# Side-chain changes in a minibinder for an RNA polymerase alpha domain

The starting design was a 72-residue helical minibinder, modelled with its first and third helices against an RNA polymerase alpha subunit C-terminal domain-containing protein from Bradyrhizobium. The structures and binding effects described here may be plausible, but all were computed and none measured.

Target sequence: MHVSSGFAQTIELPELSEDADLRILDLEIEKLEKSDTYPYGLTRNKLDKLREAGFATIGQLADATDAELLRIDTIGTKSLNRIKDVVYQAIWM

Starting binder: MSEKFRKKPEILEIVRALRNNPLPEEEARRKFARIEELAETLGPSESMKSFLGRQLRIVAERDGLPPPALAQ

Predicted starting complex, target first:
């Protein structure tokens, strides 16, 4: 039995469909915010920087290239790897 | 339990490995081929194929690799 990463417990998805596991790509990036129920999430400051750069949805983050993310002020290699890790763990509910 | 469920984790694990850092070309190409095989086996979700294709294209462009069919 797989223990979830915690992200699945922090969201409310619409009624499940046959392809529901990819509906997460349409969720706003703020669903990835670190919290008591999702301690592995991204900090609010990091999410604010991503939003300011034009990233609105988890799918858009997953589609971002390393170069695009590194252009964001305060996003260096450690933050880049952290963002990718959080995004892919969330997609894998 | 369904093998479809198990294979979804494998697909994302492969994509994650490819996205995290450059891999030797032979290994990356084997992973491209494997993910294309799994995508065909899991069925024809257009959303899944589109997502996987975009991820593989990002990797191919970053690493200077020929893009696989799914990425085109």
């Amino acid at each position: 039995m797989h223990v979830s990463s915690g992200f699945a417990q922090t969201i409310e998805l619409p009624e499940l469909s046959e392809d529901a596991d990819l509906r997460i790509l349409d969720l706003e990036i703020e669903k990835l915010e670190k919290s008591d129920t999702y301690p592995y999430g991204l900090t609010r400051n990091k999410l604010d920087k991503l939003r300011e750069a034009g990233f609105a949805t988890i799918g858009q983050l997953a589609d971002a290239t390393d170069a695009e993310l590194l252009r964001i002020d305060t996003i260096g290699t450690k933050s880049l790897n952290r963002i990718k890790d959080v995004v892919y763990q969330a997609i894998w509910m | 339990m369904s093998e479809k469920f198990r294979k979804k984790p494998e697909i994302l694990e492969i994509v994650r490995a490819l996205r995290n850092n450059p891999l030797p070309e032979e290994e990356a190409r084997r992973k491209f081929a494997r993910i294309e095989e799994l995508a065909e086996t899991l069925g024809p979700s257009e959303s899944m194929k589109s997502f996987l294709g975009r991820q593989l294209r990002i990797v191919a462009e970053r690493d200077g690799l020929p893009p696989p069919a799914l990425a085109q």

On binder helix 1, Leu12, Glu13, Val15 and Arg16 lay along the target helix bearing Tyr88, Ile91 and Trp92, while Arg19 hydrogen-bonded to the target backbone. On helix 3, Met48 and Phe51 met target Leu22, Leu25 and Ile91, and Arg54 and Arg62 formed salt bridges with target Asp63 and Asp66, respectively.

Each mutant was made from the best design so far and compared with it. All changes were in the binder.

## Phe51→Met

Phe51→Met was predicted to be strongly deleterious. The ring had rested against target Leu25 and Ile91, and the mutant could not be placed reliably on the target. Methionine is hydrophobic but slender and flexible, so it probably replaced a broad, rigid ring poorly.

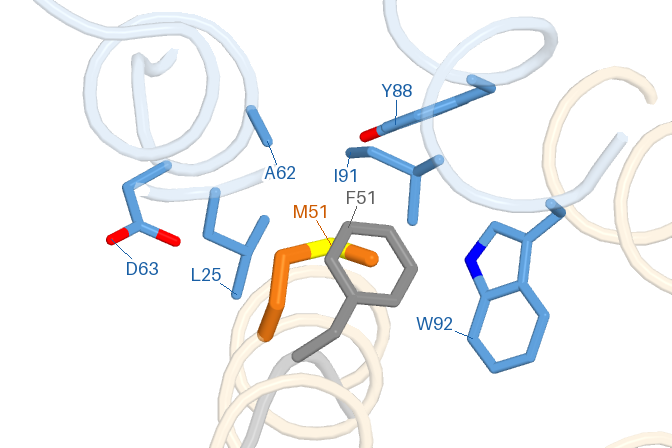
Phe51→Met near target Leu25, Ile91 and Trp92, with the old side chain gray, the new one orange and target residues blue. These views use one predicted model apiece and draw its polar contacts as dashes; only those that persist from model to model count as bonds in the text.

## Pro9→Lys

With Pro9→Lys, predicted binding was much weaker. The proline in helix 1 had only grazed target Trp92, yet the mutant had no dependable binding position. So slight a contact does not explain the loss.

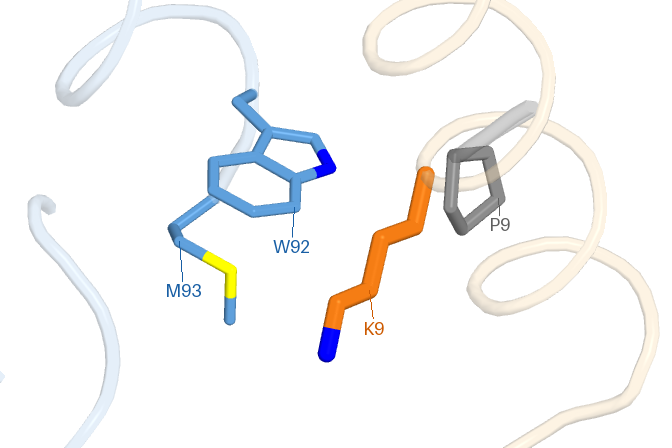
Pro9→Lys beside target Trp92 and Met93.

## Arg16→Leu

Arg16→Leu was predicted to be beneficial. Arginine had formed a salt bridge with target Asp85 and leaned on Tyr88; leucine kept only the contact with the ring. Nearby, binder Asn20 gained a hydrogen bond to Asp85, and binder Leu12 and Arg19 reached target Gln89 and Lys84, respectively, although helix 3 lost some contacts.

A compact, helix-favoring side chain may have seated helix 1 better, outweighing an exposed salt bridge. This mutant became the best design so far, and Leu16 was carried forward.

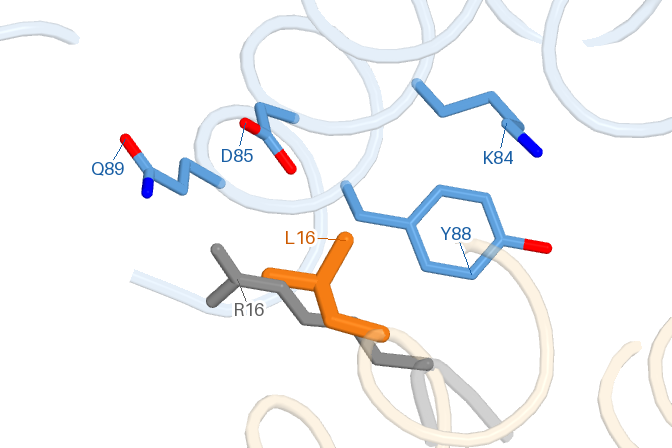
Arg16→Leu with target Lys84, Asp85, Tyr88 and Gln89.

## Phe5→Tyr and Gln55→Arg

Combining Phe5→Tyr with Gln55→Arg made predicted binding much weaker. Phe5 had touched target Trp92, and Gln55, on helix 3, had hydrogen-bonded to target Asp63 and Tyr88. No reliable complex emerged. Arginine may have been too long for the glutamine's site, but the two effects could not be separated.

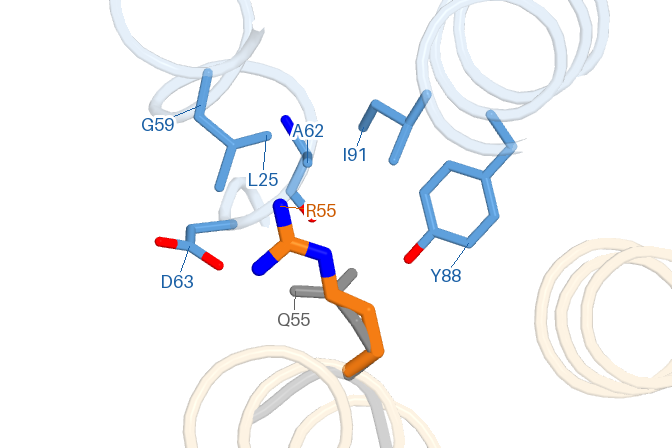
Gln55→Arg, laid onto the earlier design's pose, near target Ala62, Asp63 and Tyr88.

## Phe5→Gln

Phe5→Gln was predicted to be deleterious. Glutamine did not maintain the contact with target Trp92, and the binder shifted, also separating its Phe51 from Trp92 and its Leu12 from target Gln89. The aromatic contact near the binder's N-terminus may have steadied the whole arrangement.

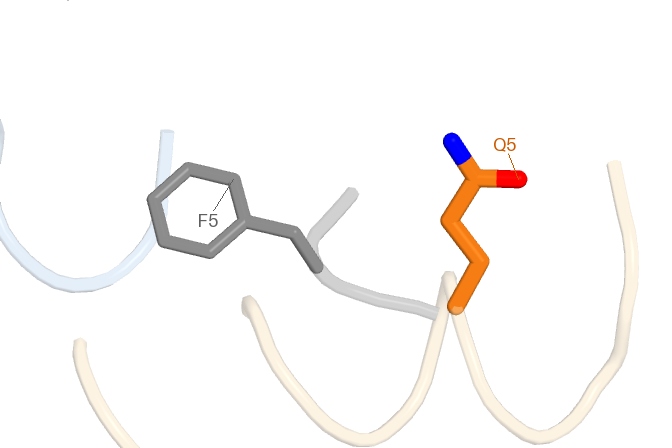
Phe5→Gln, with the old binder laid onto the new pose and no target residue close enough to draw.

## Leu16→Phe and Ile58→Leu

Predicted binding fell sharply with Leu16→Phe and Ile58→Leu. Leu16 had lain against target Tyr88 and Ile58 against target Asp63, and the mutant's placement was uncertain. Both replacements were hydrophobic, which suggested that shape mattered at one or both sites.

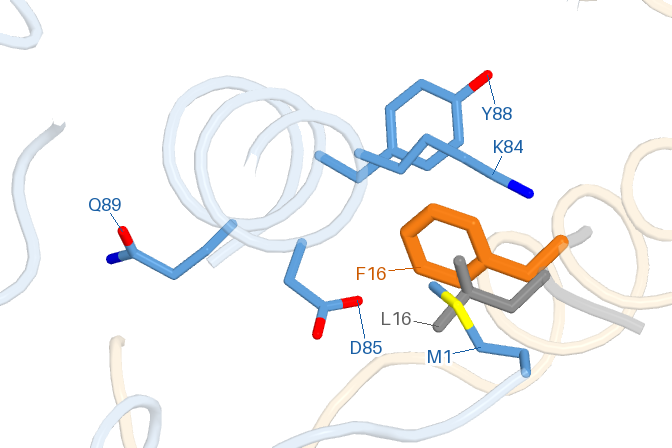
Leu16→Phe near target Lys84, Asp85, Tyr88 and Gln89.

## Phe51→Leu

Phe51→Leu was predicted to be highly deleterious. In the best design so far, the ring touched target Leu22, Leu25, Ala62, Ile91 and Trp92; leucine reached only Leu25 and Ile91. The binder moved, and its Arg19 lost hydrogen bonds to target Ala62, Ala64 and Lys84. Like methionine, leucine was apparently unable to fill this hydrophobic site.

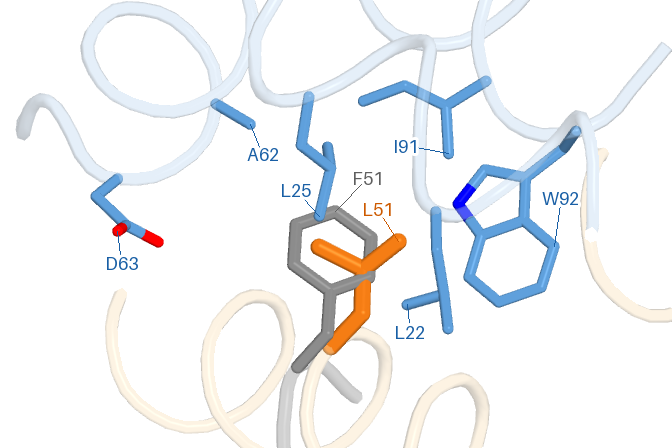
Phe51→Leu among target Leu22, Leu25, Ala62, Ile91 and Trp92.

## Arg19→Lys

Arg19→Lys gave much weaker predicted binding. Arginine had hydrogen-bonded to the backbone of target Ala62 and Ala64 and formed a salt bridge with Asp66. Lysine kept the Ala62 bond and bonds to target Lys84 and Tyr88, but lost Ala64 and Asp66, and new contacts elsewhere did not compensate.

Charge alone was evidently insufficient. Arginine's flat guanidinium group can bridge more widely spaced acceptors than lysine's amino group.

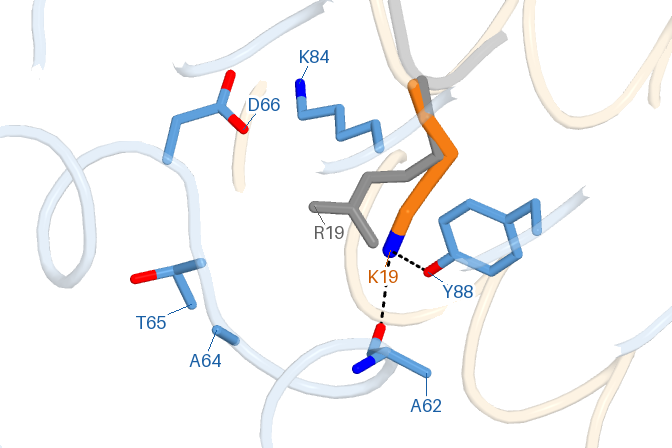
Arg19→Lys with target Ala62, Ala64, Asp66, Lys84 and Tyr88.

## Phe5→Ile and Ser47→Asp

The mutant carrying Phe5→Ile and Ser47→Asp had weaker predicted binding. Isoleucine lost the contact with target Trp92 and the binder shifted, while aspartate, like serine, merely brushed target Leu22. This resembled Phe5→Gln, although a negative charge near an acidic part of the target may also have contributed.

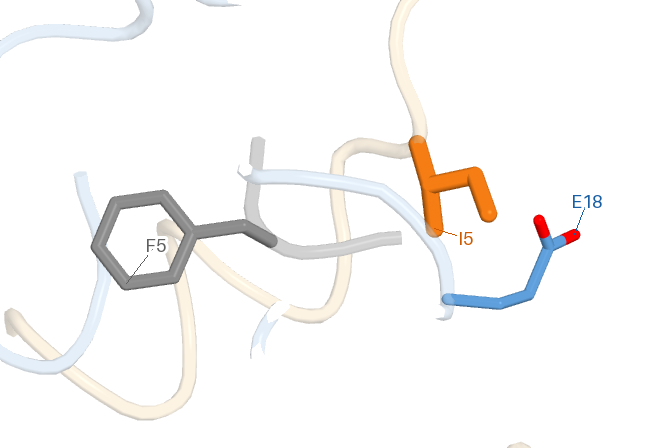
Phe5→Ile near target Glu18, with the old binder laid onto the new pose.

## Phe5→Leu and Leu16→Phe

Together, Phe5→Leu and Leu16→Phe were predicted to be strongly deleterious. Leu5 made no lasting target contact, whereas Phe16 still met target Tyr88. The binder shifted, and its Arg19 lost the salt bridge to target Asp66. Both mutants containing Phe16 had now fared very poorly, but neither isolated that change.

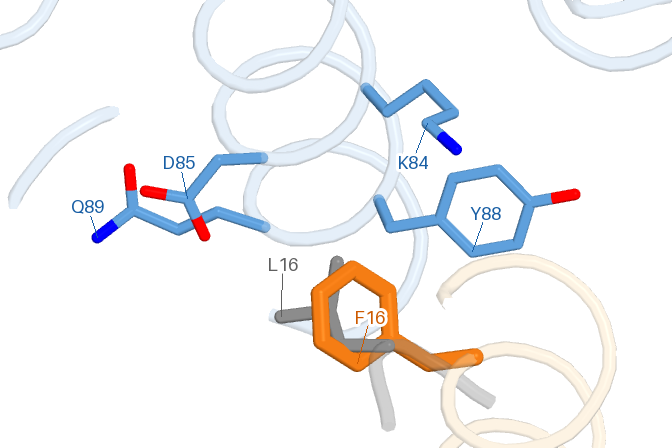
Leu16→Phe alongside target Lys84, Asp85, Tyr88 and Gln89.

## Leu12→Pro and Phe51→Asp

Leu12→Pro with Phe51→Asp greatly weakened predicted binding. Leu12 had nestled against target Tyr88, Gln89, Trp92 and Met93, and Phe51 had filled the neighboring hydrophobic site. The mutant found no convincing position. Either change could have sufficed, since proline disrupts backbone hydrogen bonding within a helix and aspartate is costly to bury.

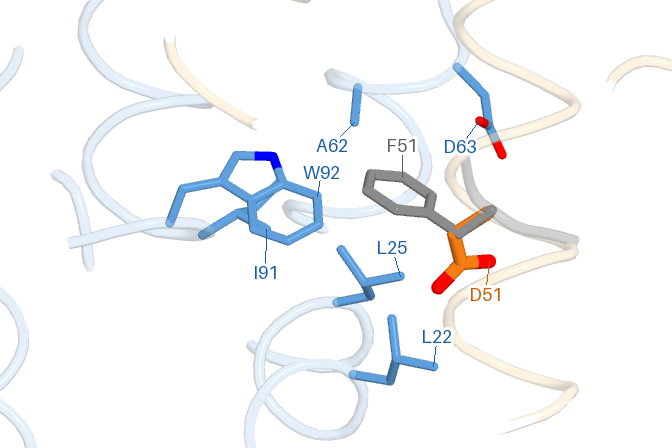
Phe51→Asp, laid onto the earlier design's pose, among target Leu22, Leu25, Ile91 and Trp92.

## Arg19→Leu

For Arg19→Leu, predicted binding was far weaker, and the complex could not be modelled with confidence. A leucine side chain offers nothing to the target's backbone carbonyls or Asp66. The same substitution had helped at position 16, but this site seemed to depend on arginine's polar tip.

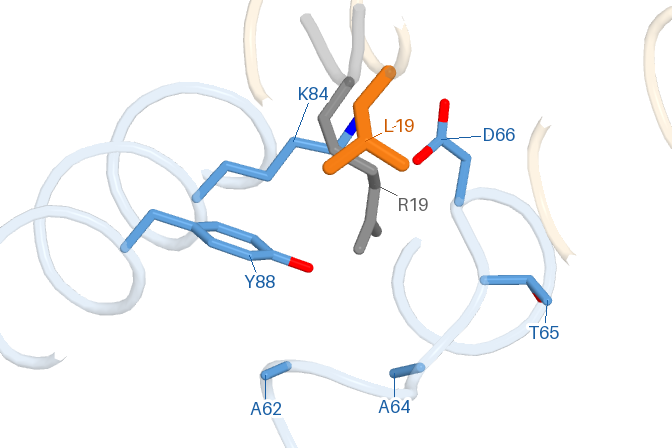
Arg19→Leu, with target Ala62, Ala64, Asp66 and Tyr88 nearby.

## Asn20→Gln

Asn20→Gln was predicted to be markedly deleterious. Asparagine had hydrogen-bonded to target Asp85, whereas glutamine only skimmed Asn81, Lys84 and Asp85. Binder Ile11 and Leu12 also lost contacts, and Arg19 lost its salt bridge to target Asp66. The extra methylene may have misplaced the amide and unsettled helix 1.

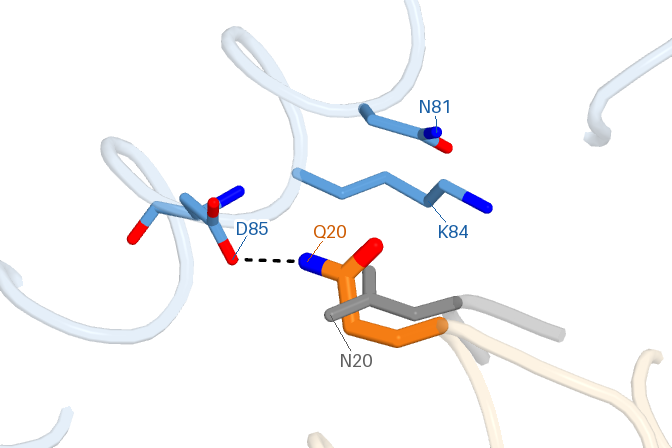
Asn20→Gln facing target Asn81, Lys84 and Asp85.

## Val15→Glu and Ser47→Arg

Predicted binding was stronger with Val15→Glu and Ser47→Arg. Glutamate lay against target Tyr88, as valine had. Where serine had hardly reached target Leu22, arginine formed a salt bridge with Asp26 and a hydrogen bond to the backbone of Asp21. The binder shifted: its Ser45 gained a bond to the backbone of target Ala20, and its Asn20 lost the bond to Asp85.

A long, positive side chain plausibly suited this acidic patch, although neither change was tested alone. Both were carried forward with Leu16 in the new best design so far.

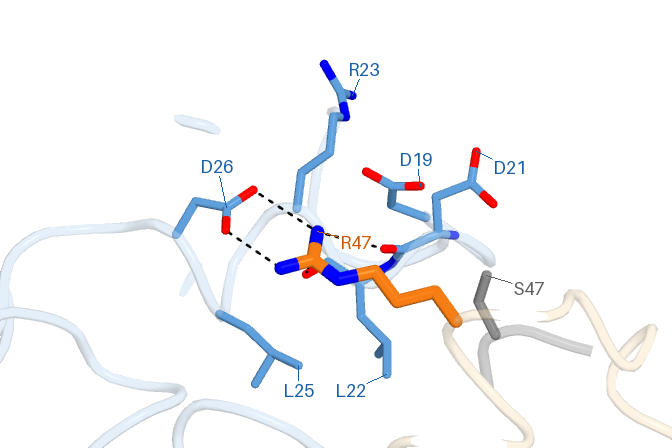
Ser47→Arg with target Asp21, Leu22 and Asp26.

## Leu16→His and Arg54→His

Leu16→His and Arg54→His were jointly predicted to be very deleterious. Leu16 had rested on target Tyr88, Arg54 had paired with target Asp63, and the mutant had no well-defined placement. Histidine is more polar than leucine, and shorter than arginine and usually uncharged, so either contact could have suffered.

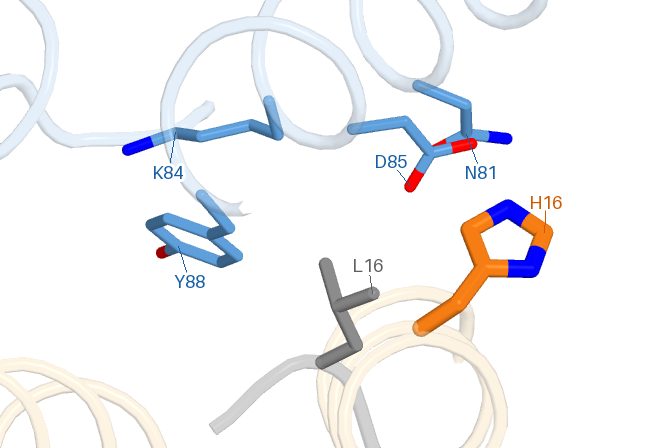
Leu16→His near target Asn81, Lys84, Asp85 and Tyr88.

## Ile11→Arg and Phe51→Met

With Ile11→Arg and Phe51→Met, predicted binding dropped steeply. Both original residues had touched target Trp92, and no trustworthy complex was obtained. Met51 alone had already been damaging in the starting design, so this result said little about Arg11.

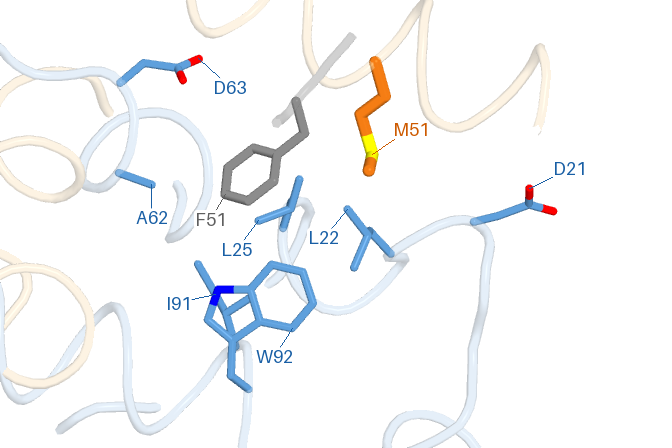
Phe51→Met, laid onto the earlier design's pose, near target Leu22, Leu25, Ile91 and Trp92.

## Ile11→Asn

Ile11→Asn was predicted to be strongly deleterious. Isoleucine had covered part of target Trp92, and the mutant's position was unresolved. Asparagine is polar and favors helices less, so it may have weakened that contact, helix 1 itself, or both.

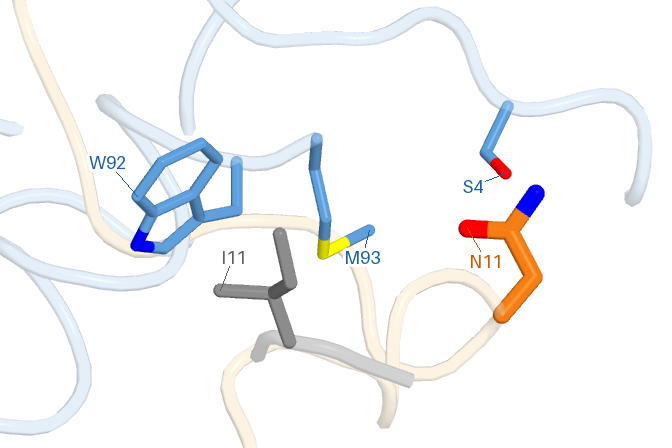
Ile11→Asn, laid onto the earlier design's pose, near target Ser4, Trp92 and Met93.

## Arg19→Asn

Arg19→Asn left predicted binding much weaker, with no credible docking arrangement. Asparagine can donate hydrogen bonds, but it is uncharged and was probably too short to span target Ala62, Ala64 and Asp66. As with lysine and leucine, it lacked arginine's combination of reach, charge and geometry.

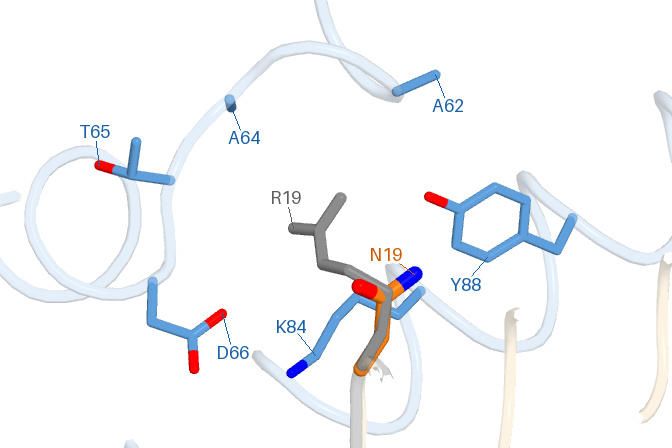
Arg19→Asn, laid onto the earlier design's pose, with target Ala62, Ala64, Asp66 and Tyr88.

## The resulting design

The best design overall carried Val15→Glu, Arg16→Leu and Ser47→Arg. Its interface was modelled with confidence, and its predicted binding was much stronger than that of the starting design.

Final binder: MSEKFRKKPEILEIELALRNNPLPEEEARRKFARIEELAETLGPSERMKSFLGRQLRIVAERDGLPPPALAQ

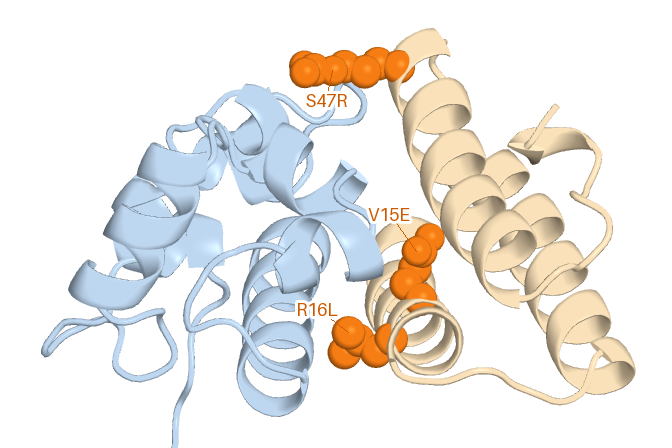
The whole final complex, with the target pale blue, the binder pale orange and side chains differing from the start as orange spheres.

## What the predictions favored

The predictions favored hydrophobic coverage of target Leu22, Leu25, Tyr88, Ile91 and Trp92. Binder position 51 needed the broad ring of phenylalanine, supported by Ile11, Leu12 and Met48 around Trp92, and leucine outperformed arginine at position 16 beside Tyr88. Keeping Phe5, Pro9 and Asn20 was also favored, although none made a steady target contact in the final model.

The clearest polar requirement was arginine at binder position 19, reaching the target backbone and Asp66. Arg47 near target Asp26 was favored as part of a pair with Glu15. Arg54 and Gln55 at target Asp63, and Arg62 at Asp66, completed the polar rim, though none was tested alone.

The predictions argued against smaller side chains at position 51, a polar one at 11, and substitutes for Arg19. Even Arg19→Lys and Asn20→Gln were costly, suggesting that length and shape mattered to this target as much as chemical class.